Mutating a minibinder against a variant SH3 domain-containing protein

Our target is a variant SH3 domain-containing protein from Xanthomonadales, possibly just one domain of it.

Target sequence: MMARLLRDYRRTYADPVRFASGERVTLGARDGEWPQFIWATDAGGRSGWVHERYLDTTTGTTASAVRDYSALELDANAGERVRLIEEAGGWYWVENECGAQGWLPARDLSMEQERGDA

Starting binder: RELSPEERERRIRRMTRRIARDLRRQAGLEFSEEDIEELVRIIREKHPHLFDHEEPSPLPNAGINVALEFIRAR

Co-folded model of the target and the binder:
């Protein structure tokens, strides 16, 4: 459940697509290589690829969000410890020791073995 | 697996063209060959962690976001 950063990671964009459970989003096409991902535009006009698990049955041009979602990445430093919350498409939604959350690529994370807590 | 510098450059170029295609299809944004070359330079120089390994998916849209920022600036 815990991992450490293998290298520094810096978010690429501060205002990515995001929505709350129950919000309506506008859909585009599914990704051709990763069909579990659907182009979505949130109520604020922000767009990006979103995993279908965050959306209610994706038929037609809109969907309801079934969970809160943010595409925000987490700024993190090499050696920093994070808690793994959820995996999607080779990325983890994580929480750092200050309580900040965001996405990090799985390749930048080294999974810690089960050890006693500090 | 870690990519050689040459392999990384090829991947940056391939992924940049894919991003441009996705933004054209989904958002109607056009990228010239000159835009592609400049975006490749930006990724190579300012996003050294992006595309430096074989990654399986576009999430969480890091490459898309870099391209959107580029379009806003041109």
């Amino acid at each position: 459940m815990m991992a450490r950063l293998l290298r520094d990671y810096r978010r690429t964009y501060a205002d990515p697509v995001r929505f709350a459970s129950g919000e309506r989003v506008t859909l585009g096409a599914r990704d051709g290589e990763w069909p579990q991902f659907i182009w979505a535009t949130d109520a604020g006009g922000r767009s990006g690829w979103v995993h279908e698990r965050y959306l209610d049955t994706t038929t037609g041009t809109t969907a309801s969000a079934v969970r809160d979602y943010s595409a925000l990445e987490l700024d993190a430093n090499a050696g920093e410890r994070v808690r793994l919350i959820e995996e999607a498409g080779g990325w983890y939604w994580v929480e750092n020791e200050c309580g900040a959350q965001g996405w990090l690529p799985a390749r930048d994370l080294s999974m810690e073995q089960e050890r006693g807590d500090a | 697996r870690e990519l050689s510098p040459e392999e990384r450059e090829r991947r940056i170029r391939r992924m940049t063209r894919r991003i441009a295609r996705d933004l054209r299809r989904q958002a109607g944004l056009e990228f010239s060959e000159e835009d592609i070359e400049e975006l490749v330079r930006i990724i190579r120089e300012k996003h050294p962690h992006l595309f430096d390994h074989e990654e399986p998916s576009p999430l969480p849209n890091a490459g898309i976001n870099v391209a959107l920022e580029f379009i806003r600036a041109r």

Every structure and binding effect here is a model's prediction, and experiments might show something different.

1. We begin with Gln26→Asn + Leu59→Glu. In the binder's first helix, Gln26 hydrogen-bonds to the backbone of target Ala29 and rests against Trp39 and Trp49. Leu59, in the binder's loop, contacts target Phe37 and Trp91. The pair is predicted to yield a looser binder. Asn26 keeps only Trp39, and Glu59 just grazes target Tyr69. Shorter reach and a charge among aromatic rings could both hurt, so the starting design remains our parent.

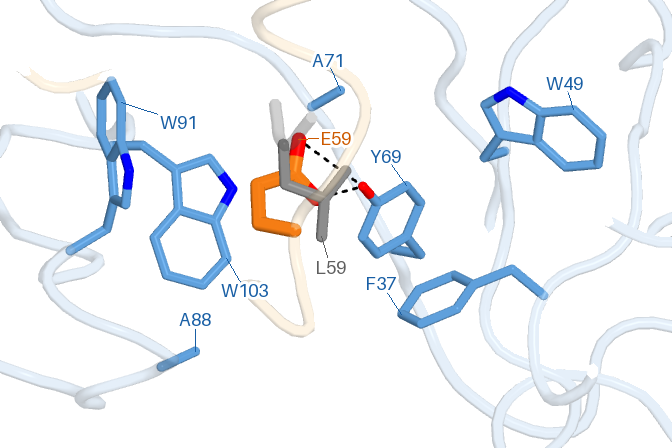
Leu59→Glu near target Phe37 and Trp91, with the old side chain gray, the new one orange and target residues blue. Throughout, dashed lines are the polar contacts of just the one model drawn; the discussion ignores those that don't recur across predictions.

2. Next is Pro60→Met + Ala62→Gly. The loop's Pro60 lies against target Glu73 and Trp91, while Ala62, in the third helix, brushes those two and Thr12. With these mutations, predicted affinity falls. Met60 finds no lasting partner, and Gly62 only skims target Thr12 and Tyr13. Both mutations add flexibility, which may unsettle the junction of loop and helix.

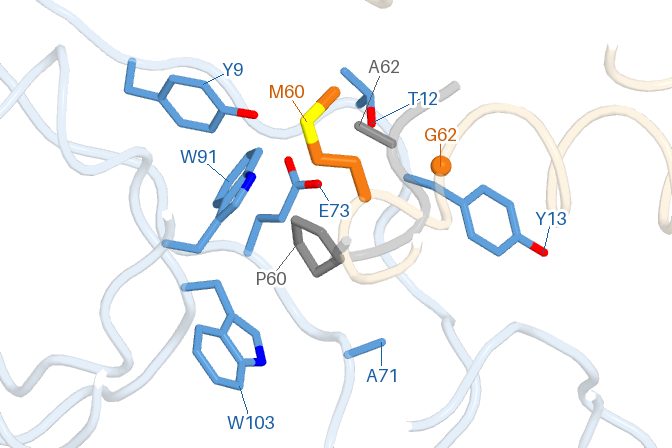
Pro60→Met + Ala62→Gly, with target Thr12, Tyr13, Glu73 and Trp91.

3. Phe51→Tyr adds a hydroxyl to a loop residue that has no regular contact with the target. The prediction is that this mutant comes out behind the parent. Tyr51 makes no lasting contact either, but binder Leu59 loses target Trp91. The effect may travel through the loop's shape, though the contacts do not show how.

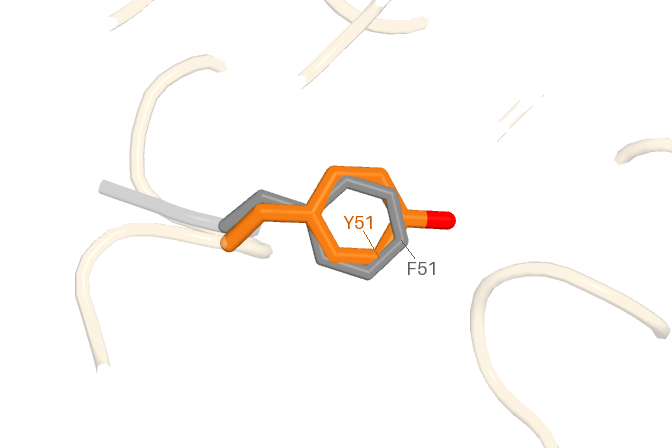
Phe51→Tyr, with no target residue near enough to draw.

4. Now take Arg18→Trp, in the first helix, where the arginine forms salt bridges with target Asp31 and Glu33. Here the direction of predicted binding is sharply downward. The mutant cannot be placed on the target with confidence, so we have no new contacts to read. A neutral, bulky ring is presumably a poor substitute for a positive charge beside this acidic loop.

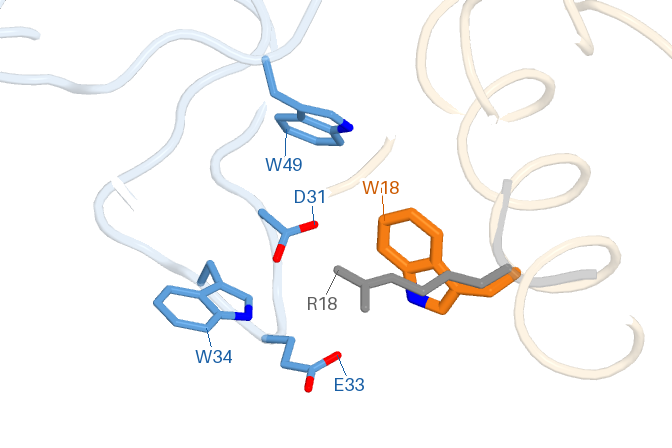
Arg18→Trp laid onto the parent's pose, beside target Asp31 and Glu33.

5. Asn61→Met + Val66→Leu changes the third helix. Asn61 hydrogen-bonds to the backbone of target Trp49 and nestles against that residue and Gly48, while Val66 touches target Thr12. Introduced together, these mutations give a badly compromised predicted affinity. No reliable pose emerges. Methionine cannot reproduce the amide's hydrogen bond, which makes it a suspect, but we cannot clear Leu66.

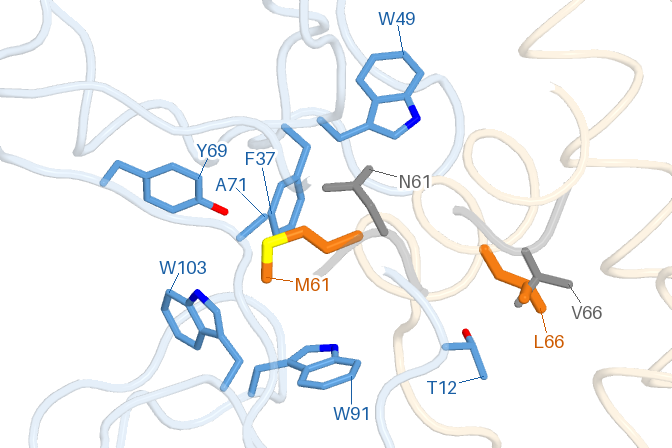
Asn61→Met + Val66→Leu, with target Thr12, Trp49 and their neighbors.

6. Consider Ser57→Gln + Glu69→Pro. The loop's Ser57 touches target Trp34 and Gly89, hydrogen-bonding to the glycine's backbone, and Glu69, in the third helix, leans on target Tyr13. This pair yields a much looser binder in the prediction. How it would sit on the target is uncertain. Proline may disrupt the helix, and glutamine may be too long for the serine's niche.

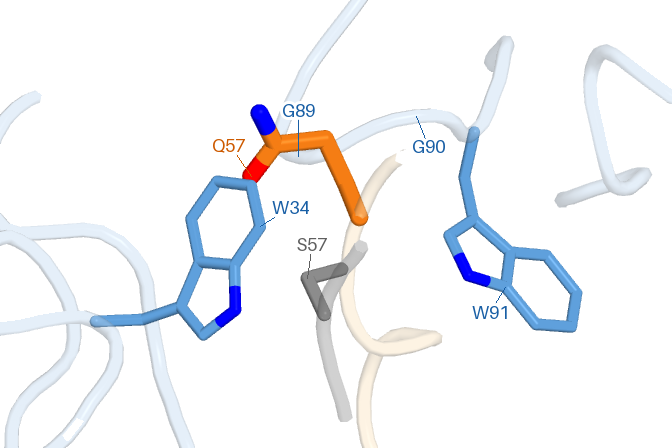
Ser57→Gln laid onto the parent's pose, near target Trp34, Gly89 and Trp91.

7. Glu55→Arg + Pro58→Ala alters two loop residues. Glu55 makes glancing contact with target Arg107, and Pro58 sits against target Trp34 and Trp49. With this pair, computed affinity drops. Arg55 holds no contact, Ala58 merely brushes target Gly89 and Trp91, and binder Ser57 loses Trp34. Alanine probably offers the tryptophans too little surface, and Arg107 may also repel the new arginine.

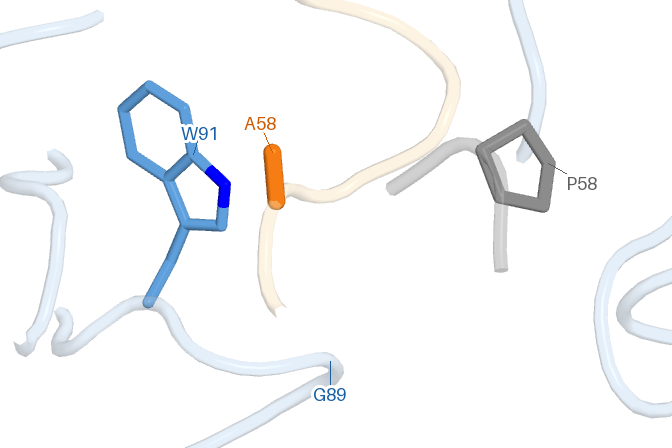
Pro58→Ala near target Gly89 and Trp91, with the parent laid onto the mutant's pose.

8. Next comes Ala27→Glu + Pro58→Lys. Ala27, in the first helix, has no steady partner on the target, and Pro58 lies on the two tryptophans we just met. This mutant is expected to come out ahead of the parent. Glu27 hydrogen-bonds to target Trp39 and Ser47. Lys58 keeps Trp34 and Trp49, adds Phe37, and forms a salt bridge with Asp31. Lysine seems well suited here, with a hydrocarbon stem for the rings and a charged tip for the acid. Binder Ser57 and Leu59 each give up a tryptophan contact. We cannot divide the credit, and both mutations pass into the new parent.

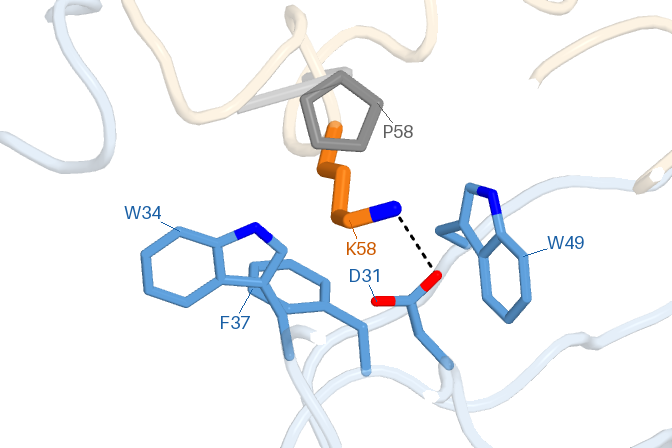
Pro58→Lys among target Asp31, Trp34, Phe37 and Trp49.

9. Asp22→Ser concerns a first-helix residue that rests on target Trp49 and lies close to the like charge of target Asp31. The predicted direction for binding is steeply downward. Ser22 hardly reaches Trp49, and binder Ala62 and Glu69 lose target Thr12 and Tyr13. The fit against the tryptophan apparently matters more than any relief from repulsion.

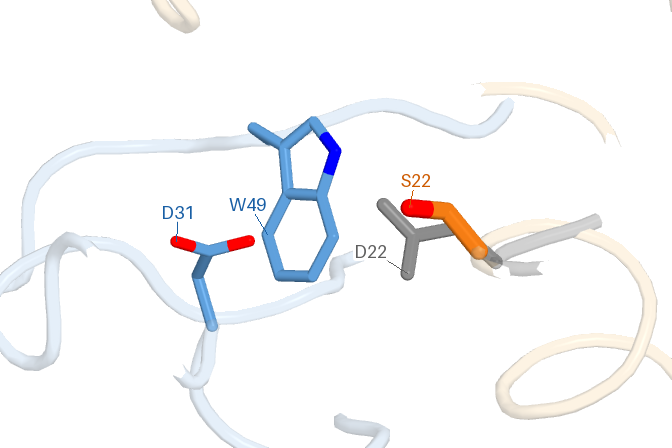
Asp22→Ser beside target Asp31 and Trp49.

10. Now we try Pro60→Met alone. In this parent, the proline contacts target Ala71, Glu73, Trp91 and Trp103. The mutation gives a severely compromised affinity in the model. The binder shifts, Met60 lands on target Trp49, and binder Lys58 loses both Trp34 and its salt bridge to Asp31. The compact, rigid proline probably holds the loop in register.

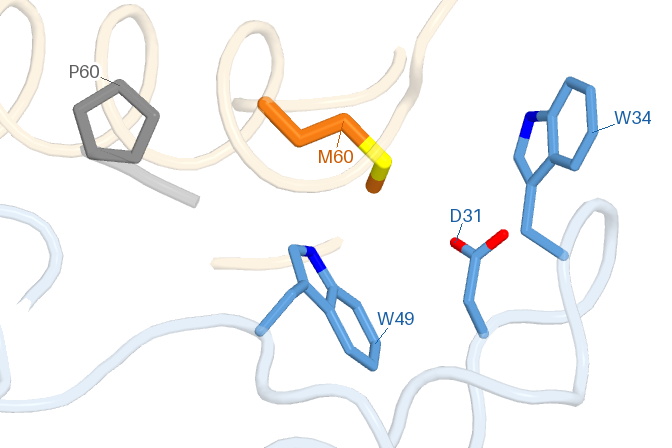
Pro60→Met near target Asp31, Trp34 and Trp49, with the parent laid onto the mutant's pose.

11. In Gln26→Asn + Asn65→Glu, we change the glutamine that touches target Ala29 and Trp39, and a third-helix residue lying on target Tyr13. The pair is predicted to yield a far looser binder. Asn26 keeps both partners, and Glu65 even adds a hydrogen bond to the backbone of target Ala14. Yet the pose moves, and binder Lys58 again loses Asp31 and Trp34. That distant loss may outweigh the local gain, though either mutation could be its cause.

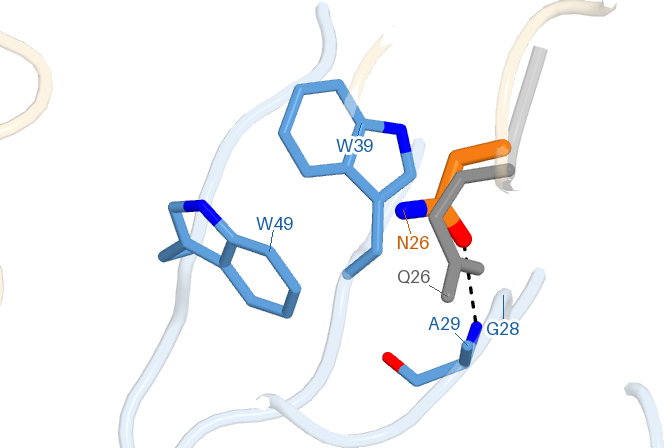
Gln26→Asn with target Gly28, Ala29, Trp39 and Trp49.

12. Ile64→Val trims one carbon from a third-helix residue that touches target Trp39 and Trp49. With this mutation, predicted affinity stays about where it was. Val64 retains only Trp39, suggesting that the second contact adds little. The parent keeps its isoleucine.

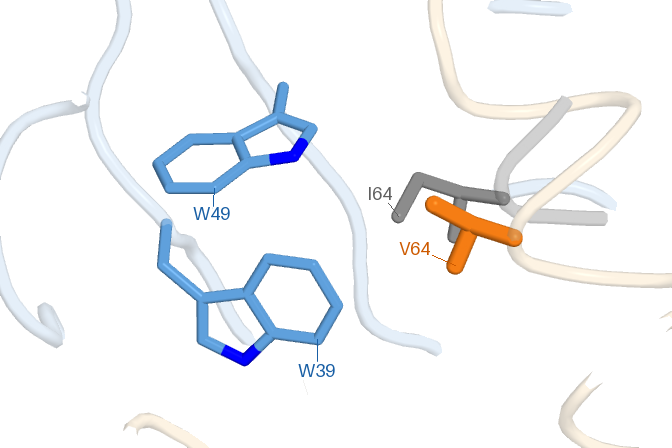
Ile64→Val beside target Trp39 and Trp49.

13. We turn to Glu55→Met + Pro60→Tyr in the loop. Glu55 now grazes target Trp34, and Pro60 occupies its site by Trp91 and Trp103. The model expects this mutant to finish far behind the parent. Met55 skims target Gly89, Tyr60 moves to Trp49, and in the shifted pose binder Lys58 gives up Asp31 and Trp34. The resemblance to mutant 10 points toward the missing proline, although Met55 may contribute.

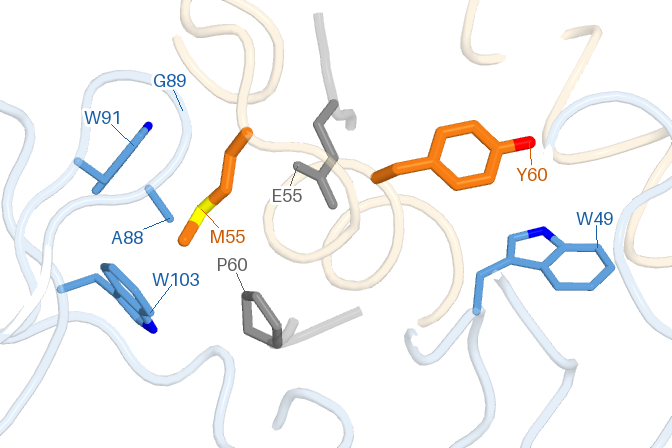
Glu55→Met + Pro60→Tyr near target Trp49, Gly89 and Trp91, with the parent laid onto the mutant's pose.

14. Asp22→His revisits the aspartate next to target Trp49 and Asp31. The direction of computed binding is strongly downward. The model finds no convincing placement for this mutant. Since a smaller and a larger replacement both fare poorly, aspartate's particular shape and polarity seem to suit the spot.

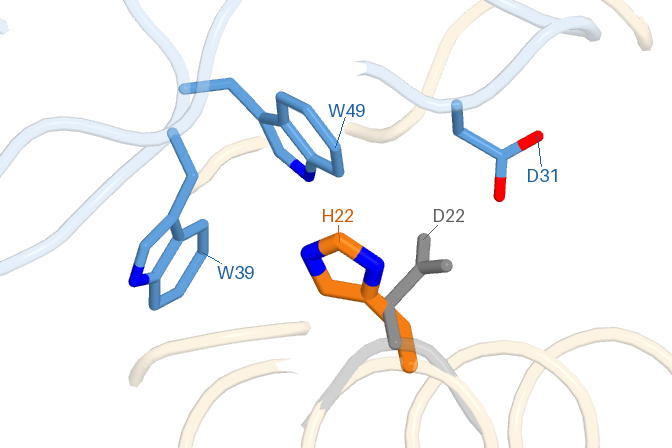
Asp22→His with target Asp31, Trp39 and Trp49.

15. Glu27→Val + Asn61→Leu puts hydrophobic side chains at two polar positions. Glu27 hydrogen-bonds to target Trp39 and Ser47, and Asn61 to the backbone of Trp49. Together they give a greatly compromised predicted affinity. There is no trustworthy pose to inspect. Neither new side chain can form those bonds, a plausible explanation, but their separate costs are unknown.

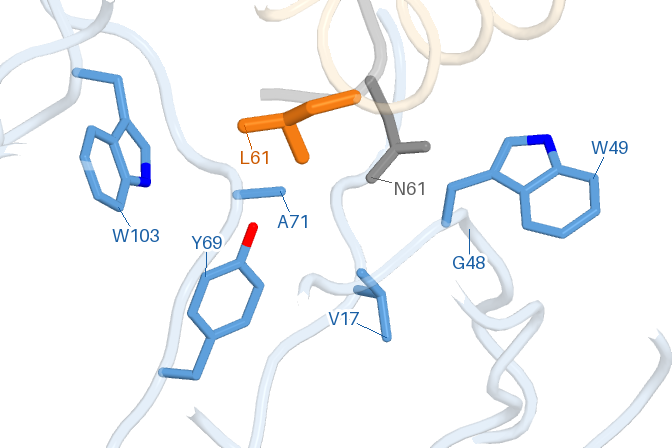
Asn61→Leu near target Gly48, Trp49 and Tyr69.

16. Leu68→Met changes a third-helix residue with no persistent target contact. Applied to the parent, it is predicted to yield a tighter binder. Met68 just reaches target Ser47. Its longer, more flexible chain may fit the edge of the interface better, but so light a touch explains little. We carry it forward.

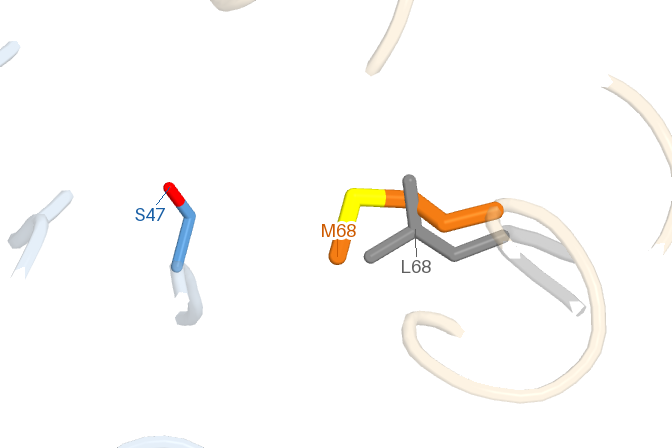
Leu68→Met beside target Ser47.

17. Gln26→Glu swaps an amide for an acid of similar length, where the binder hydrogen-bonds to the backbone of target Ala29 and touches Trp39 and Trp49. With it, modelled affinity is essentially unchanged. Glu26 keeps the bond and Trp39 but loses Trp49, while binder Leu59 regains target Trp91. The position seems to tolerate a charge, and the parent retains glutamine.

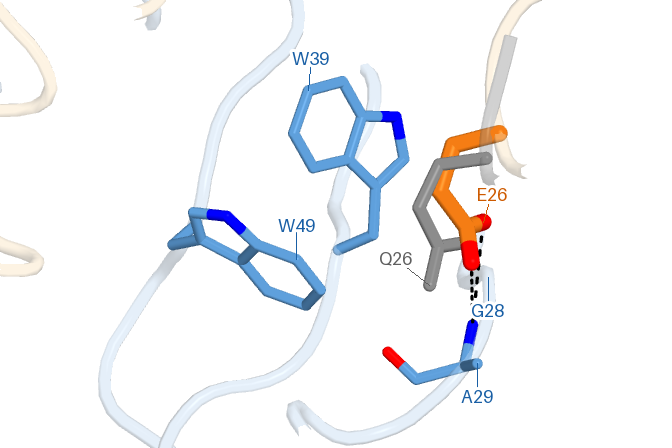
Gln26→Glu with target Gly28, Ala29, Trp39 and Trp49.

18. Take His47→Phe + Leu59→Tyr, both in the binder's loop. His47 touches target Thr12, and Leu59 touches target Phe37. This mutant should come out ahead of the parent, the model predicts. Phe47 stays on Thr12, while Tyr59 lies against target Trp49 and hydrogen-bonds to it. The pose shifts: binder Arg21 gains a salt bridge to target Asp31 and binder Lys46 a backbone hydrogen bond to Thr12, while Gln26 and Asn61 lose their packing against Trp49. Tyrosine's ring and hydroxyl plausibly suit the tryptophan, but the gain belongs to the pair, and we keep both.

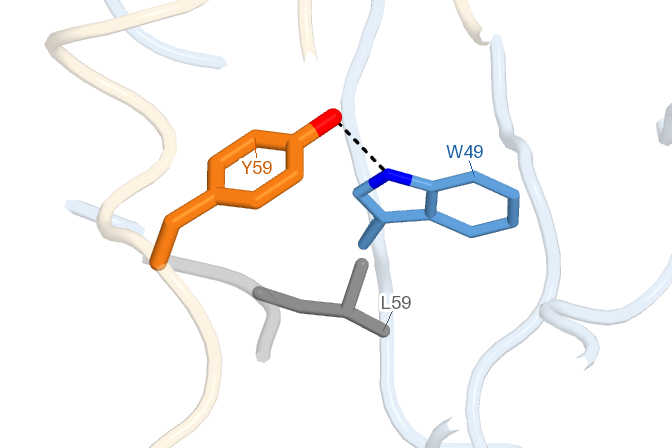
Leu59→Tyr beside target Trp49, with the parent laid onto the mutant's pose.

That mutant is our best overall, carrying Ala27→Glu + His47→Phe + Pro58→Lys + Leu59→Tyr + Leu68→Met. It is predicted to bind far better than the starting design, with a confidently modelled interface.

Final binder: RELSPEERERRIRRMTRRIARDLRRQEGLEFSEEDIEELVRIIREKFPHLFDHEEPSKYPNAGINVAMEFIRAR

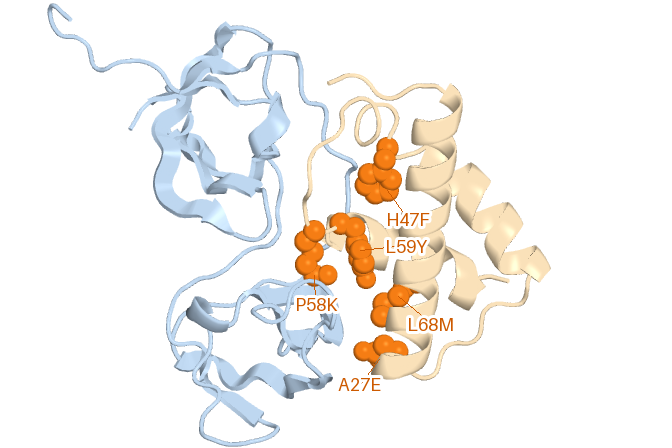
The final complex, with the target pale blue, the binder pale orange and the mutated side chains as orange spheres.

So what does this target want? The predictions favor a binder that covers its aromatic residues while meeting nearby polar groups. At target Trp39, that means hydrophobic binder residues at 23 and 64, glutamine or glutamate at 26 to reach the Ala29 backbone, and glutamate at 27 to bond with Trp39 and Ser47. At target Trp49, it means hydrogen-bonding side chains: the binder's Asp22, Tyr59 and Asn61. Target Asp31 and Glu33 call for positive charge, supplied in the final pose by binder Arg21 and Lys58, with Arg18 resting against Glu33. Binder Pro60 belongs against target Trp91, with methionine at 68 and phenylalanine at 47 as supporting choices.

The predictions argue against replacing the binder's Asp22 or Pro60, putting tryptophan at 18, or adding a hydroxyl at 51. With less certainty, since these came in pairs, they also disfavor asparagine at 26, alanine at 58, glutamate at 59, hydrophobic residues at 27 and 61, and proline or glycine in the third helix. Above all, they favor judging the whole interface, because a new local contact can arrive together with larger losses elsewhere.